# Reading side-chain swaps in a nanobody against a DUF465 protein

The target is a DUF465 domain-containing protein from Pseudomonadota. Its binding site is mostly helical, with a little loop, and mixes charged and hydrophobic side chains.

Target sequence: MTSTHREDIQRRIIELEVEHRDLDSVIDMLTRDARSEDLQLRRLKKRKLQLKDHIALLKMQLVPDIPA

The binder is a nanobody (VHH), whose binding loops are CDR1, CDR2 and CDR3.

Starting sequence: AVQLQASGGGFVQPGGSLRLSCAASGFLSQYAVMGWFRQAPGKEREFVSAIDLALGTTYYADSVKGRFTISRDNSKNTVYLQMNSLRAEDTATYYCARARYNRGLPVDLAGQYAVWGQGTQVTVSS

Structure prediction before any mutation:
């Protein structure tokens, strides 16, 4: 893996972590609002889980693949 | 980090139109809240409009409702403010900003915004 490719993965992880944090704040706001639409909240929670999974997959690509 | 650049200001006659752009350099979250504020000399920064990128909800100050429209570019990190039926009292420096997380403070308070672009001047004069 080249250093430019590793840097691209690291940058992407940071971007997704920002989106996860922003989405978490939207979900928190809607959860506290008793008038929130239940279907909309479910969709956003699903997207948050998808972001978490995507971040995990990218982090796995940064684990060194070192021959013995 | 995201940096914001407002552009599209200029001189226009009363009743005219301008379209402001807020371009983000770097990464802009698709779940952010973006706002437009304006400041005339000697006055406090005043809320104009905001858009919640996560929900699509738009907000407008009473003074601009029906005349201004906030929107986003689906393919770019850009938010727009279409200003129609401009009046002398719309003369100001216009700033775009990105909110802190969408909680705690109302969208129309400047304190809710953490990242500010440089302003673009709008002058409405005969």
């Amino acid at each position: 893996m080249t250093s430019t490719h590793r840097e691209d993965i690291q940058r992407r992880i940071i971007e997704l972590e920002v989106e996860h944090r922003d989405l978490d704040s939207v979900i928190d706001m809607l959860t506290r609002d008793a008038r929130s639409e239940d279907l909309q909240l479910r969709r956003l929670k699903k997207r948050k889980l998808q972001l978490k999974d995507h971040i995990a997959l990218l982090k796995m690509q940064l684990v060194p693949d070192i021959p013995a | 980090a995201v940096q914001l650049q407002a552009s599209g200001g200029g001189f226009v006659q009363p009743g005219g139109s301008l379209r402001l752009s807020c371009a983000a350099s770097g990464f802009l979250s698709q779940y952010a809240v973006m706002g437009w504020f304006r400041q005339a000399p000697g006055k406090e920064r005043e809320f104009v409009s905001a858009i919640d990128l996560a929900l699509g909800t738009t907000y407008y100050a009473d003074s601009v409702k029906g005349r201004f429209t906030i929107s986003r570019d689906n393919s770019k990190n850009t938010v727009y403010l279409q200003m129609n039926s401009l009046r002398a009292e719309d003369t100001a420096t216009y700033y775009c900003a990105r909110a802190r997380y969408n909680r705690g403070l109302p969208v129309d308070l400047a304190g809710q915004y953490a990242v500010w672009g440089q302003g673009t001047q709008v002058t409405v004069s005969s």

Numbering runs sequentially along each chain, following no antibody scheme. All structures here are predicted, and the binding outcomes are computed from them rather than measured. Each mutant is made from, and compared with, the reference: the best design so far.

## 1. Tyr101Pro

Is the predicted effect of Tyr101Pro on affinity positive, negative, or null?

Result: Positive, and this mutant becomes the reference. In CDR3, tyrosine lies against target Arg21 and Asp22, whereas proline meets Asp22, Ser25 and Val26. Binder Arg100 also gains a salt bridge to target Asp22. The compact, rigid ring may help the loop settle against the helix.

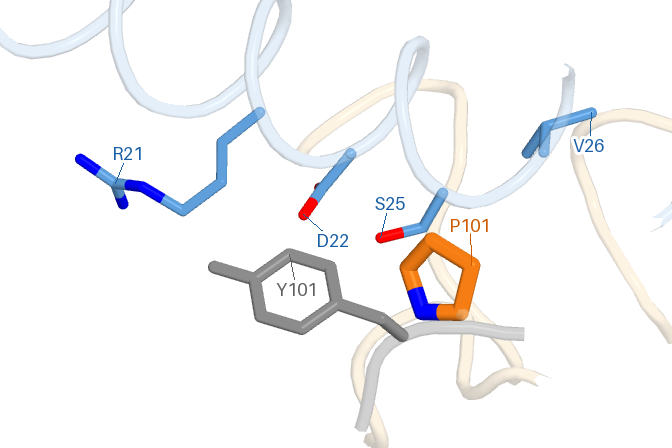
Tyr101Pro, with the old side chain gray, the new one orange, and target Arg21, Asp22, Ser25 and Val26 blue. Each close-up shows one of several predicted models, with close polar atoms joined by dashes; the discussion ignores those that don't recur across predictions.

## 2. Tyr31Phe

Is any binding penalty expected from Tyr31Phe?

Result: None; it is a predicted bonus, and the swap is kept. This CDR1 ring retains target Glu19, Asp22 and Leu23 and adds Arg47 and Leu51, while binder Gln30 gains a hydrogen bond to target Arg47. Dropping the hydroxyl may let the ring sit more snugly in this particular design.

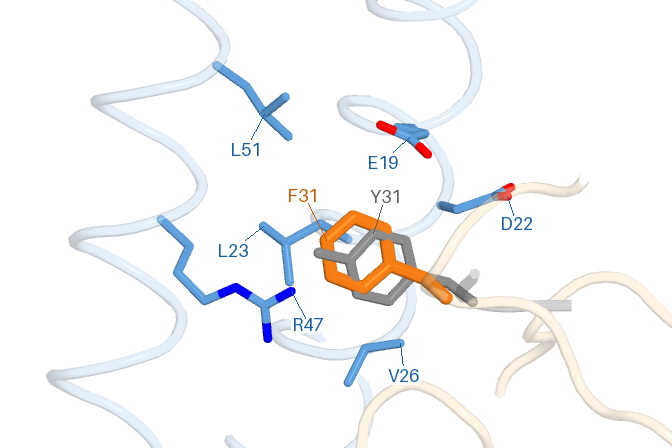
Tyr31Phe among target Glu19, Asp22, Leu23, Arg47 and Leu51.

## 3. Leu55Ile

Does Leu55Ile make a better or a worse binder in the model?

Result: Neither; it stays comparable, and the reference stands. Leucine in CDR2 rests on target Val26 and Leu30, while isoleucine only grazes these and Gln40. Close packing here seems to matter little at this stage.

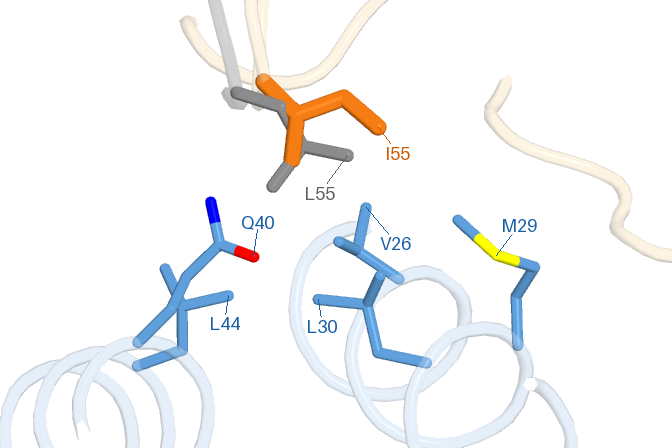
Leu55Ile near target Val26, Leu30 and Gln40.

## 4. Gln30Asn

What consequence does Gln30Asn have for binding?

Result: Predicted binding becomes much weaker, so glutamine stays. Asparagine preserves this CDR1 position's hydrogen bonds to target Glu19 but loses the packing against it and the bond to target Arg47. The shorter amide probably lacks reach. CDR3 contacts also rearrange, with new hydrogen bonds to target Asp22 and Ser25 that evidently do not compensate.

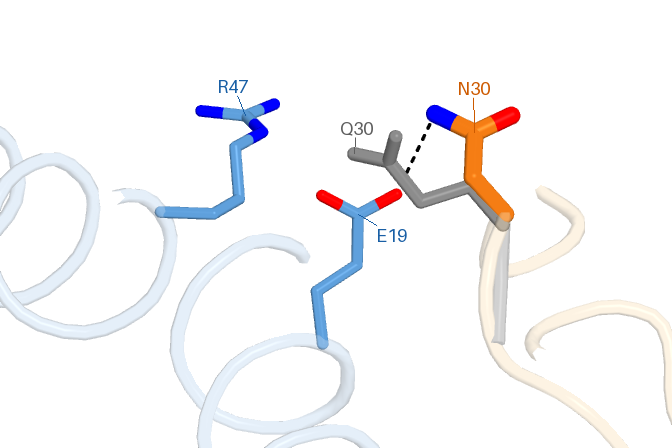
Gln30Asn beside target Glu19 and Arg47.

## 5. Arg103His

How does Arg103His rate for predicted affinity: positive, negative, or null?

Result: Negative, most likely, and by a wide margin; the swap is dropped. This CDR3 arginine contacts target Asp28 and Met29 and forms a salt bridge with Asp28, despite the like charge of target Arg32 nearby. The mutant cannot be placed reliably on the target. Histidine, shorter and mostly neutral, probably cannot sustain the bridge.

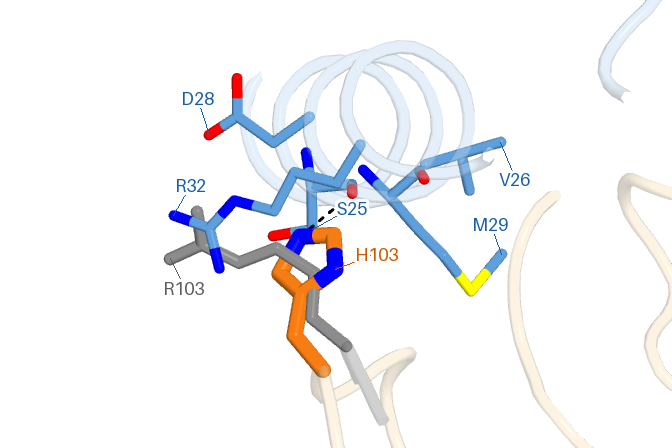
Arg103His with target Asp28, Met29 and Arg32.

## 6. Phe27Arg

Would replacing the reference with the Phe27Arg mutant improve predicted binding?

Result: No, it is a large setback. Phenylalanine in CDR1 covers target Glu15, Val18 and Glu19, and with arginine no dependable binding arrangement emerges. The glutamates make a positive charge look attractive, but their carbon stems and the valine seem to offer a surface better suited to a ring.

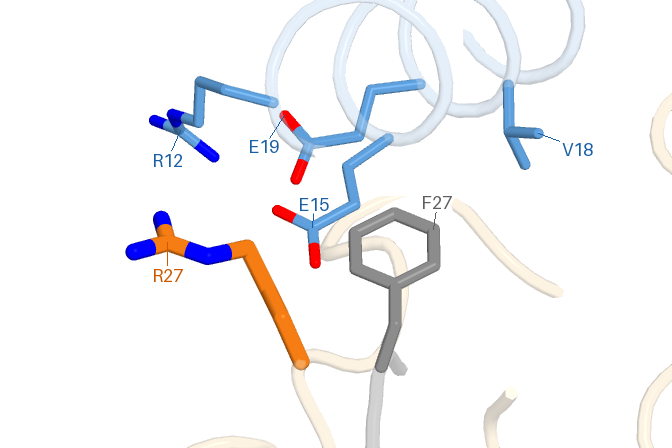
Phe27Arg facing target Arg12, Glu15, Val18 and Glu19.

## 7. Arg100Ser

Is the computed effect of Arg100Ser on affinity positive, negative, or null?

Result: Strongly negative, so arginine remains. In the reference, this CDR3 residue forms a salt bridge with target Asp22, although it also lies near target Arg21. The serine mutant's placement is uncertain. A small, neutral side chain removes both attraction and repulsion, and the attraction presumably matters more.

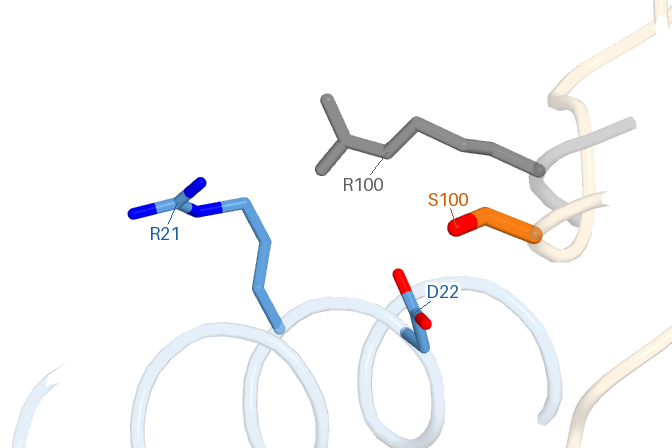
Arg100Ser next to target Arg21 and Asp22.

## 8. Gln30Leu

Does Gln30Leu carry any binding penalty?

Result: Yes, a heavy predicted penalty, and the reference holds. Glutamine hydrogen-bonds to target Glu19 and Arg47, which a leucine side chain cannot do, and the mutant yields no trustworthy complex. Taken with the asparagine mutant, this suggests that the position needs both length and polarity.

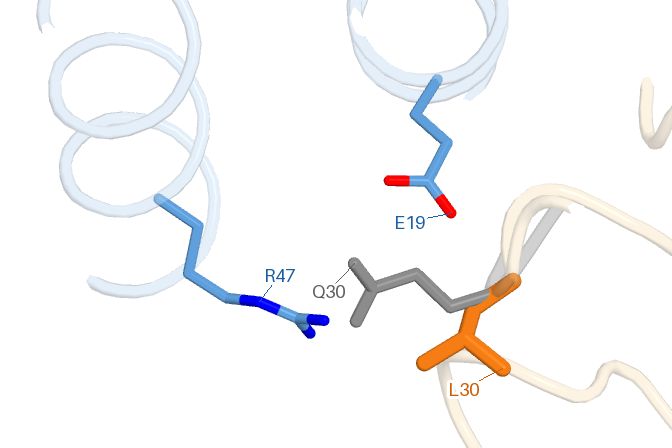
Gln30Leu, laid onto the reference's pose, with target Glu19 and Arg47.

## 9. Pro101Leu

Is the Pro101Leu mutant expected to be a better or a worse binder?

Result: A far worse binder, so proline stays. Proline sits against target Asp22 and Val26, whereas leucine merely brushes Val18, Arg21, Asp22 and Ser25. Binder Arg103 picks up target Val26 without rescuing the design. Since tyrosine also trails proline, compactness or backbone restraint probably counts for more than bulk.

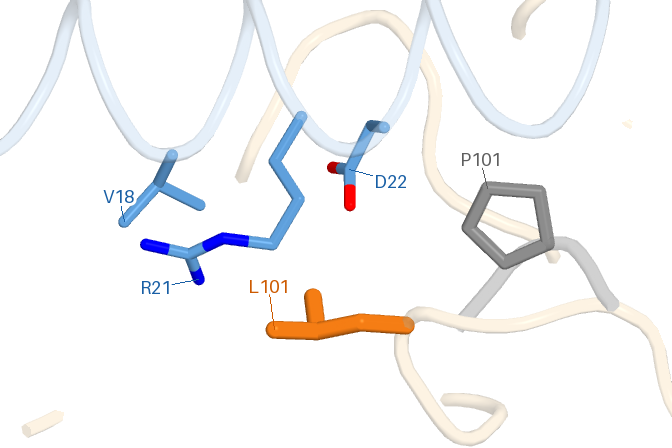
Pro101Leu, with the old binder laid onto the new pose, near target Val18, Arg21 and Asp22.

## 10. Phe31Val

What does Phe31Val do to binding?

Result: Modelled binding becomes far weaker, and the swap is discarded. Phenylalanine spans target Glu19, Asp22, Leu23, Arg47 and Leu51, while the valine mutant finds no convincing position on the target. Valine is hydrophobic too, but is probably too short to fill the ring's space.

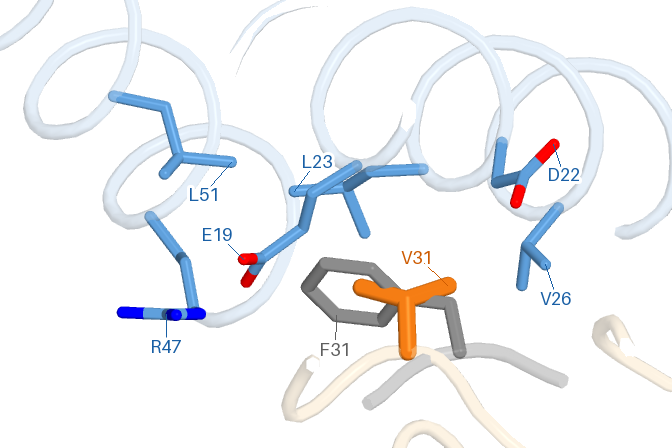
Phe31Val amid target Glu19, Asp22, Leu23, Arg47 and Leu51.

## 11. Asp52Ile

Should Asp52Ile be rated positive, negative, or null for predicted affinity?

Result: Positive, most likely, and this mutant is the new reference. Aspartate in CDR2 has no lasting target contact, whereas isoleucine meets target Val26 and Leu30, a plausible hydrophobic match.

The binder also shifts. Its Ser29, Val33 and Leu55 gain contact with target Glu19, Met29 and Leu44, respectively. Target Glu19 loses its contact with binder Phe27 and its backbone hydrogen bond with binder Gln30, and binder Ala54 leaves target Val26. Some of the benefit may come from this resettling.

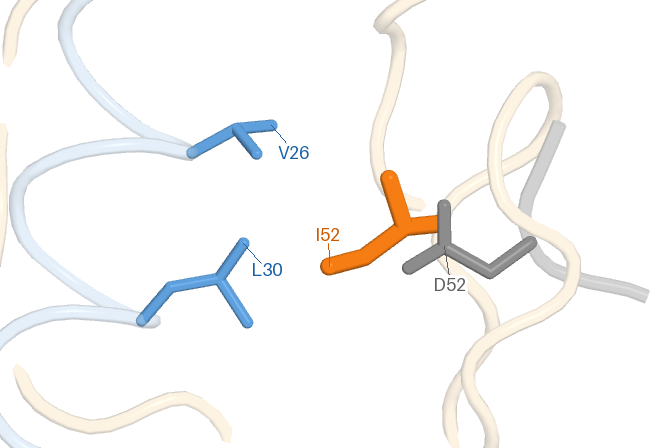
Asp52Ile beside target Val26 and Leu30.

## 12. Phe27Met

Would adopting Phe27Met improve on the reference's computed binding?

Result: No, it is a setback. Phenylalanine now touches target Glu15 and Val18, and methionine keeps only Glu15. A flexible hydrophobic chain apparently covers the valine less well than a flat ring does.

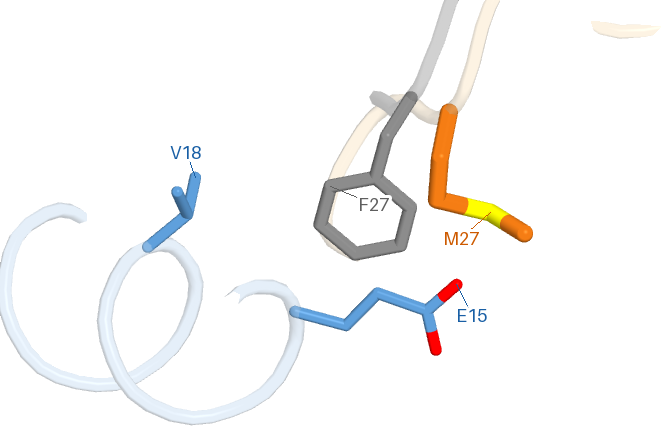
Phe27Met with target Glu15 and Val18.

## 13. Phe27Tyr

Is Phe27Tyr expected to have a positive, negative, or null effect on affinity?

Result: Null, so phenylalanine stays. Tyrosine keeps the contacts with target Glu15 and Val18 and adds a hydrogen bond to the Glu15 backbone. The ring seems to do the work, with the new bond perhaps only replacing one to water.

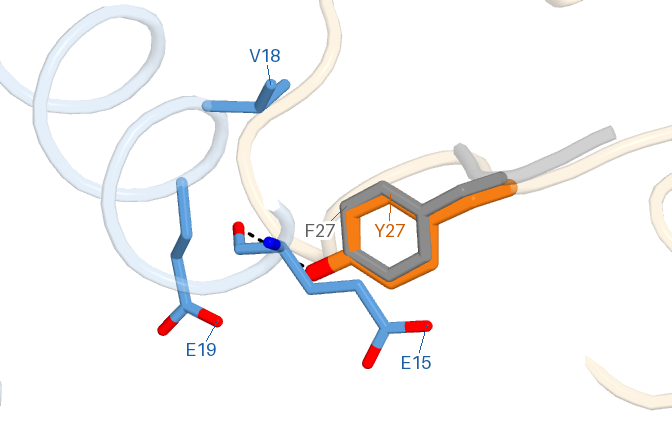
Phe27Tyr alongside target Glu15, Val18 and Glu19.

## 14. Val33Trp

Is there a binding penalty from Val33Trp?

Result: Yes, a penalty is predicted, and valine is retained. Valine in CDR1 touches target Met29, and tryptophan extends to Ser25 and Val26 as well. Other contacts appear too, but binder Ile52 loses target Leu30, and binder Asn102 loses its packing and backbone hydrogen bond with target Arg21. The large ring may gain surface by displacing its neighbors.

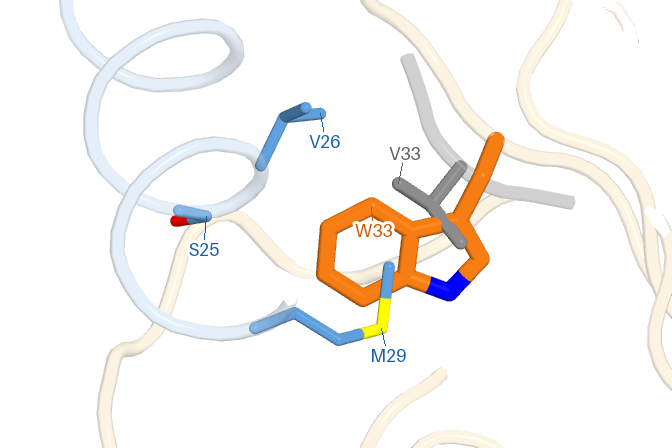
Val33Trp facing target Ser25, Val26 and Met29.

## 15. Ala32Lys

Would you expect Ala32Lys to give a better or a worse binder?

Result: A much worse binder is predicted, so alanine stays. Alanine in CDR1 lightly touches target Asp22. Lysine forms a salt bridge there but approaches the positive target Arg21, and binder Arg98 loses its own bridge to Asp22. Binder Asn102 also loses its backbone bond to target Arg21. Lysine appears to trade one bridge for another while adding repulsion.

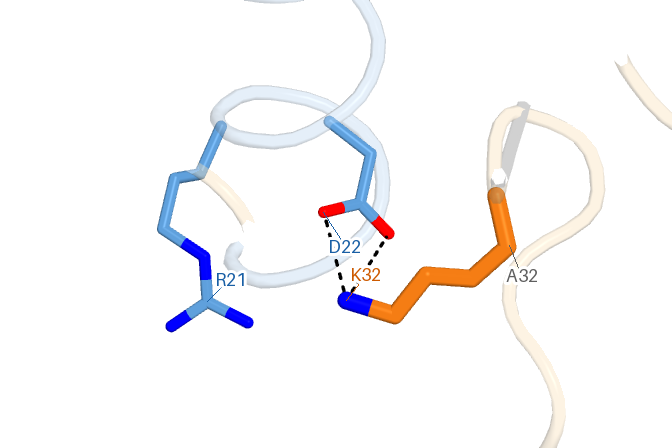
Ala32Lys near target Arg21 and Asp22.

## 16. Ser29Asn

What follows for binding from Ser29Asn?

Result: Computed binding weakens sharply, and the reference is unchanged. Serine in CDR1 lies against target Glu19 and hydrogen-bonds to target Asp22. With asparagine, the model cannot settle on a complex. The amide can also form hydrogen bonds, so its size or geometry is the likelier problem.

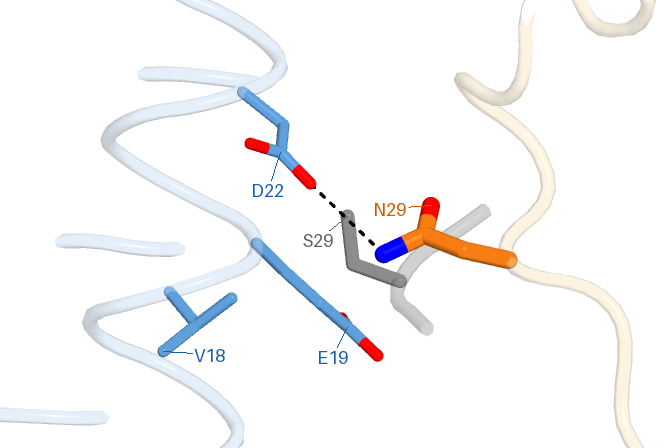
Ser29Asn with target Val18, Glu19 and Asp22.

## 17. Phe31Tyr + Leu55Ile

Does Phe31Tyr + Leu55Ile rate as positive, negative, or null for modelled affinity?

Result: Positive, most likely, and both swaps enter the reference. Tyrosine keeps target Glu19, Asp22, Leu23 and Arg47 but gives up Leu44, which binder residue 55 touches before and after. Binder Ile52 and Tyr59 gain target Met29, while CDR3 loses backbone hydrogen bonds to target Arg21 and Ser25.

Neither swap can take the credit alone. Earlier, tyrosine at 31 trails phenylalanine and Leu55Ile is neutral, so the pairing or the shifted pose may matter. The contacts do not settle which.

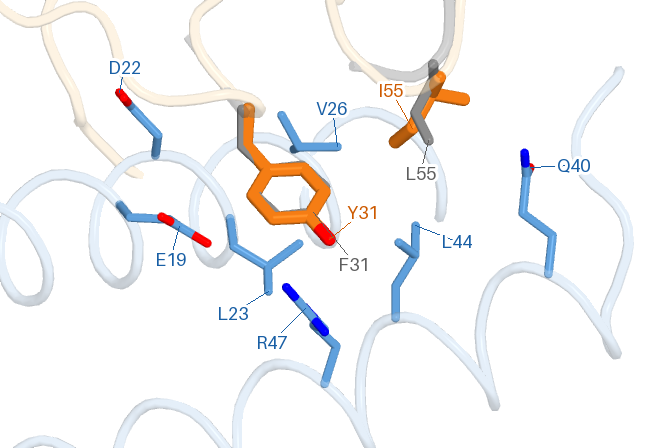
Phe31Tyr + Leu55Ile with target Glu19, Asp22, Leu23, Leu44 and Arg47.

## 18. Ile52Phe + Tyr59Phe

Would trading the reference for Ile52Phe + Tyr59Phe improve predicted binding?

Result: No, it is a major setback. In CDR2, Phe52 meets the same target residues as isoleucine: Val26, Met29 and Leu30. Binder residue 59 loses target Met29 and its hydrogen bond to target Asp33, touching Arg35 instead. Binder Val33 and Val107 also leave target Met29, and Ile55 moves from target Leu44 to Gln40. Extra bulk, the missing hydroxyl, or both could be responsible.

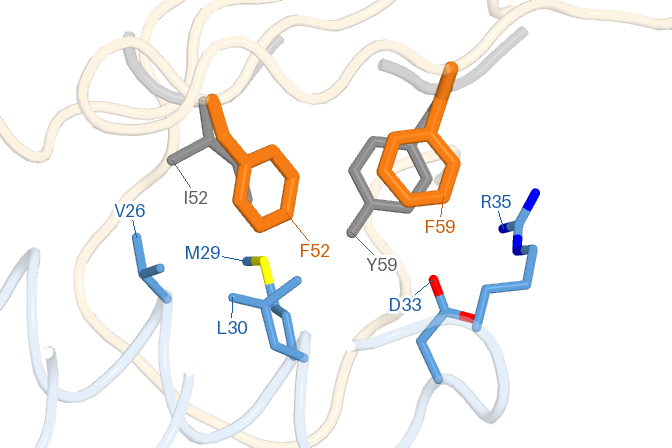
Ile52Phe + Tyr59Phe with target Val26, Met29, Leu30, Asp33 and Arg35.

## 19. Asp108Asn

Is the predicted effect of Asp108Asn on affinity positive, negative, or null?

Result: Null, and the reference stands. Neither side chain at this CDR3 position makes persistent contact with the target, which may explain why the charge matters little. Binder Ile52 and Tyr59 lose target Met29 at no evident cost.

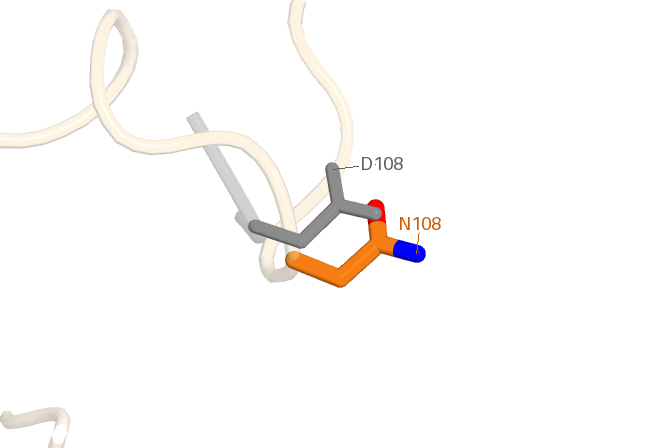
Asp108Asn, with no target residue close enough to be drawn.

## What this target wants from a binder

The best design overall is mutant 17. It differs from the start by Asp52Ile + Leu55Ile + Tyr101Pro, position 31 having returned to tyrosine. Its predicted binding is far better than the start's, and its interface is modelled with confidence.

Final sequence: AVQLQASGGGFVQPGGSLRLSCAASGFLSQYAVMGWFRQAPGKEREFVSAIILAIGTTYYADSVKGRFTISRDNSKNTVYLQMNSLRAEDTATYYCARARPNRGLPVDLAGQYAVWGQGTQVTVSS

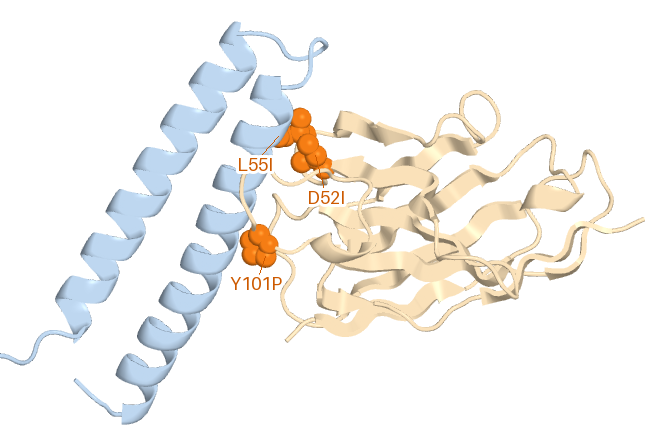
The final complex, with the target pale blue, the binder pale orange, and side chains that differ from the start as orange spheres.

In CDR1, the predictions favor aromatic rings at 27, over target Glu15 and Val18, and at 31, against target Leu23 and Arg47. Whether phenylalanine or tyrosine does better at 31 depends on context. Target Glu19 and Asp22 appear to want closely fitted polar partners, supplied by binder Gln30, Ser29 and, from CDR3, Arg98.

Around target Val26, Met29 and Leu30, the predictions favor moderately sized hydrophobic residues, as in binder Ile52 and Val33. Nearby, binder Ile55 meets target Leu44 and binder Tyr59 hydrogen-bonds to target Asp33. In CDR3, they favor proline at 101 and arginine at 100 and 103, although neither arginine is among the final model's main contacts.

The predictions disfavor removing the CDR1 rings, resizing the polar partners, adding bulk at 33, or placing lysine at 32 beside target Arg21. A new contact is best judged together with the contacts it displaces.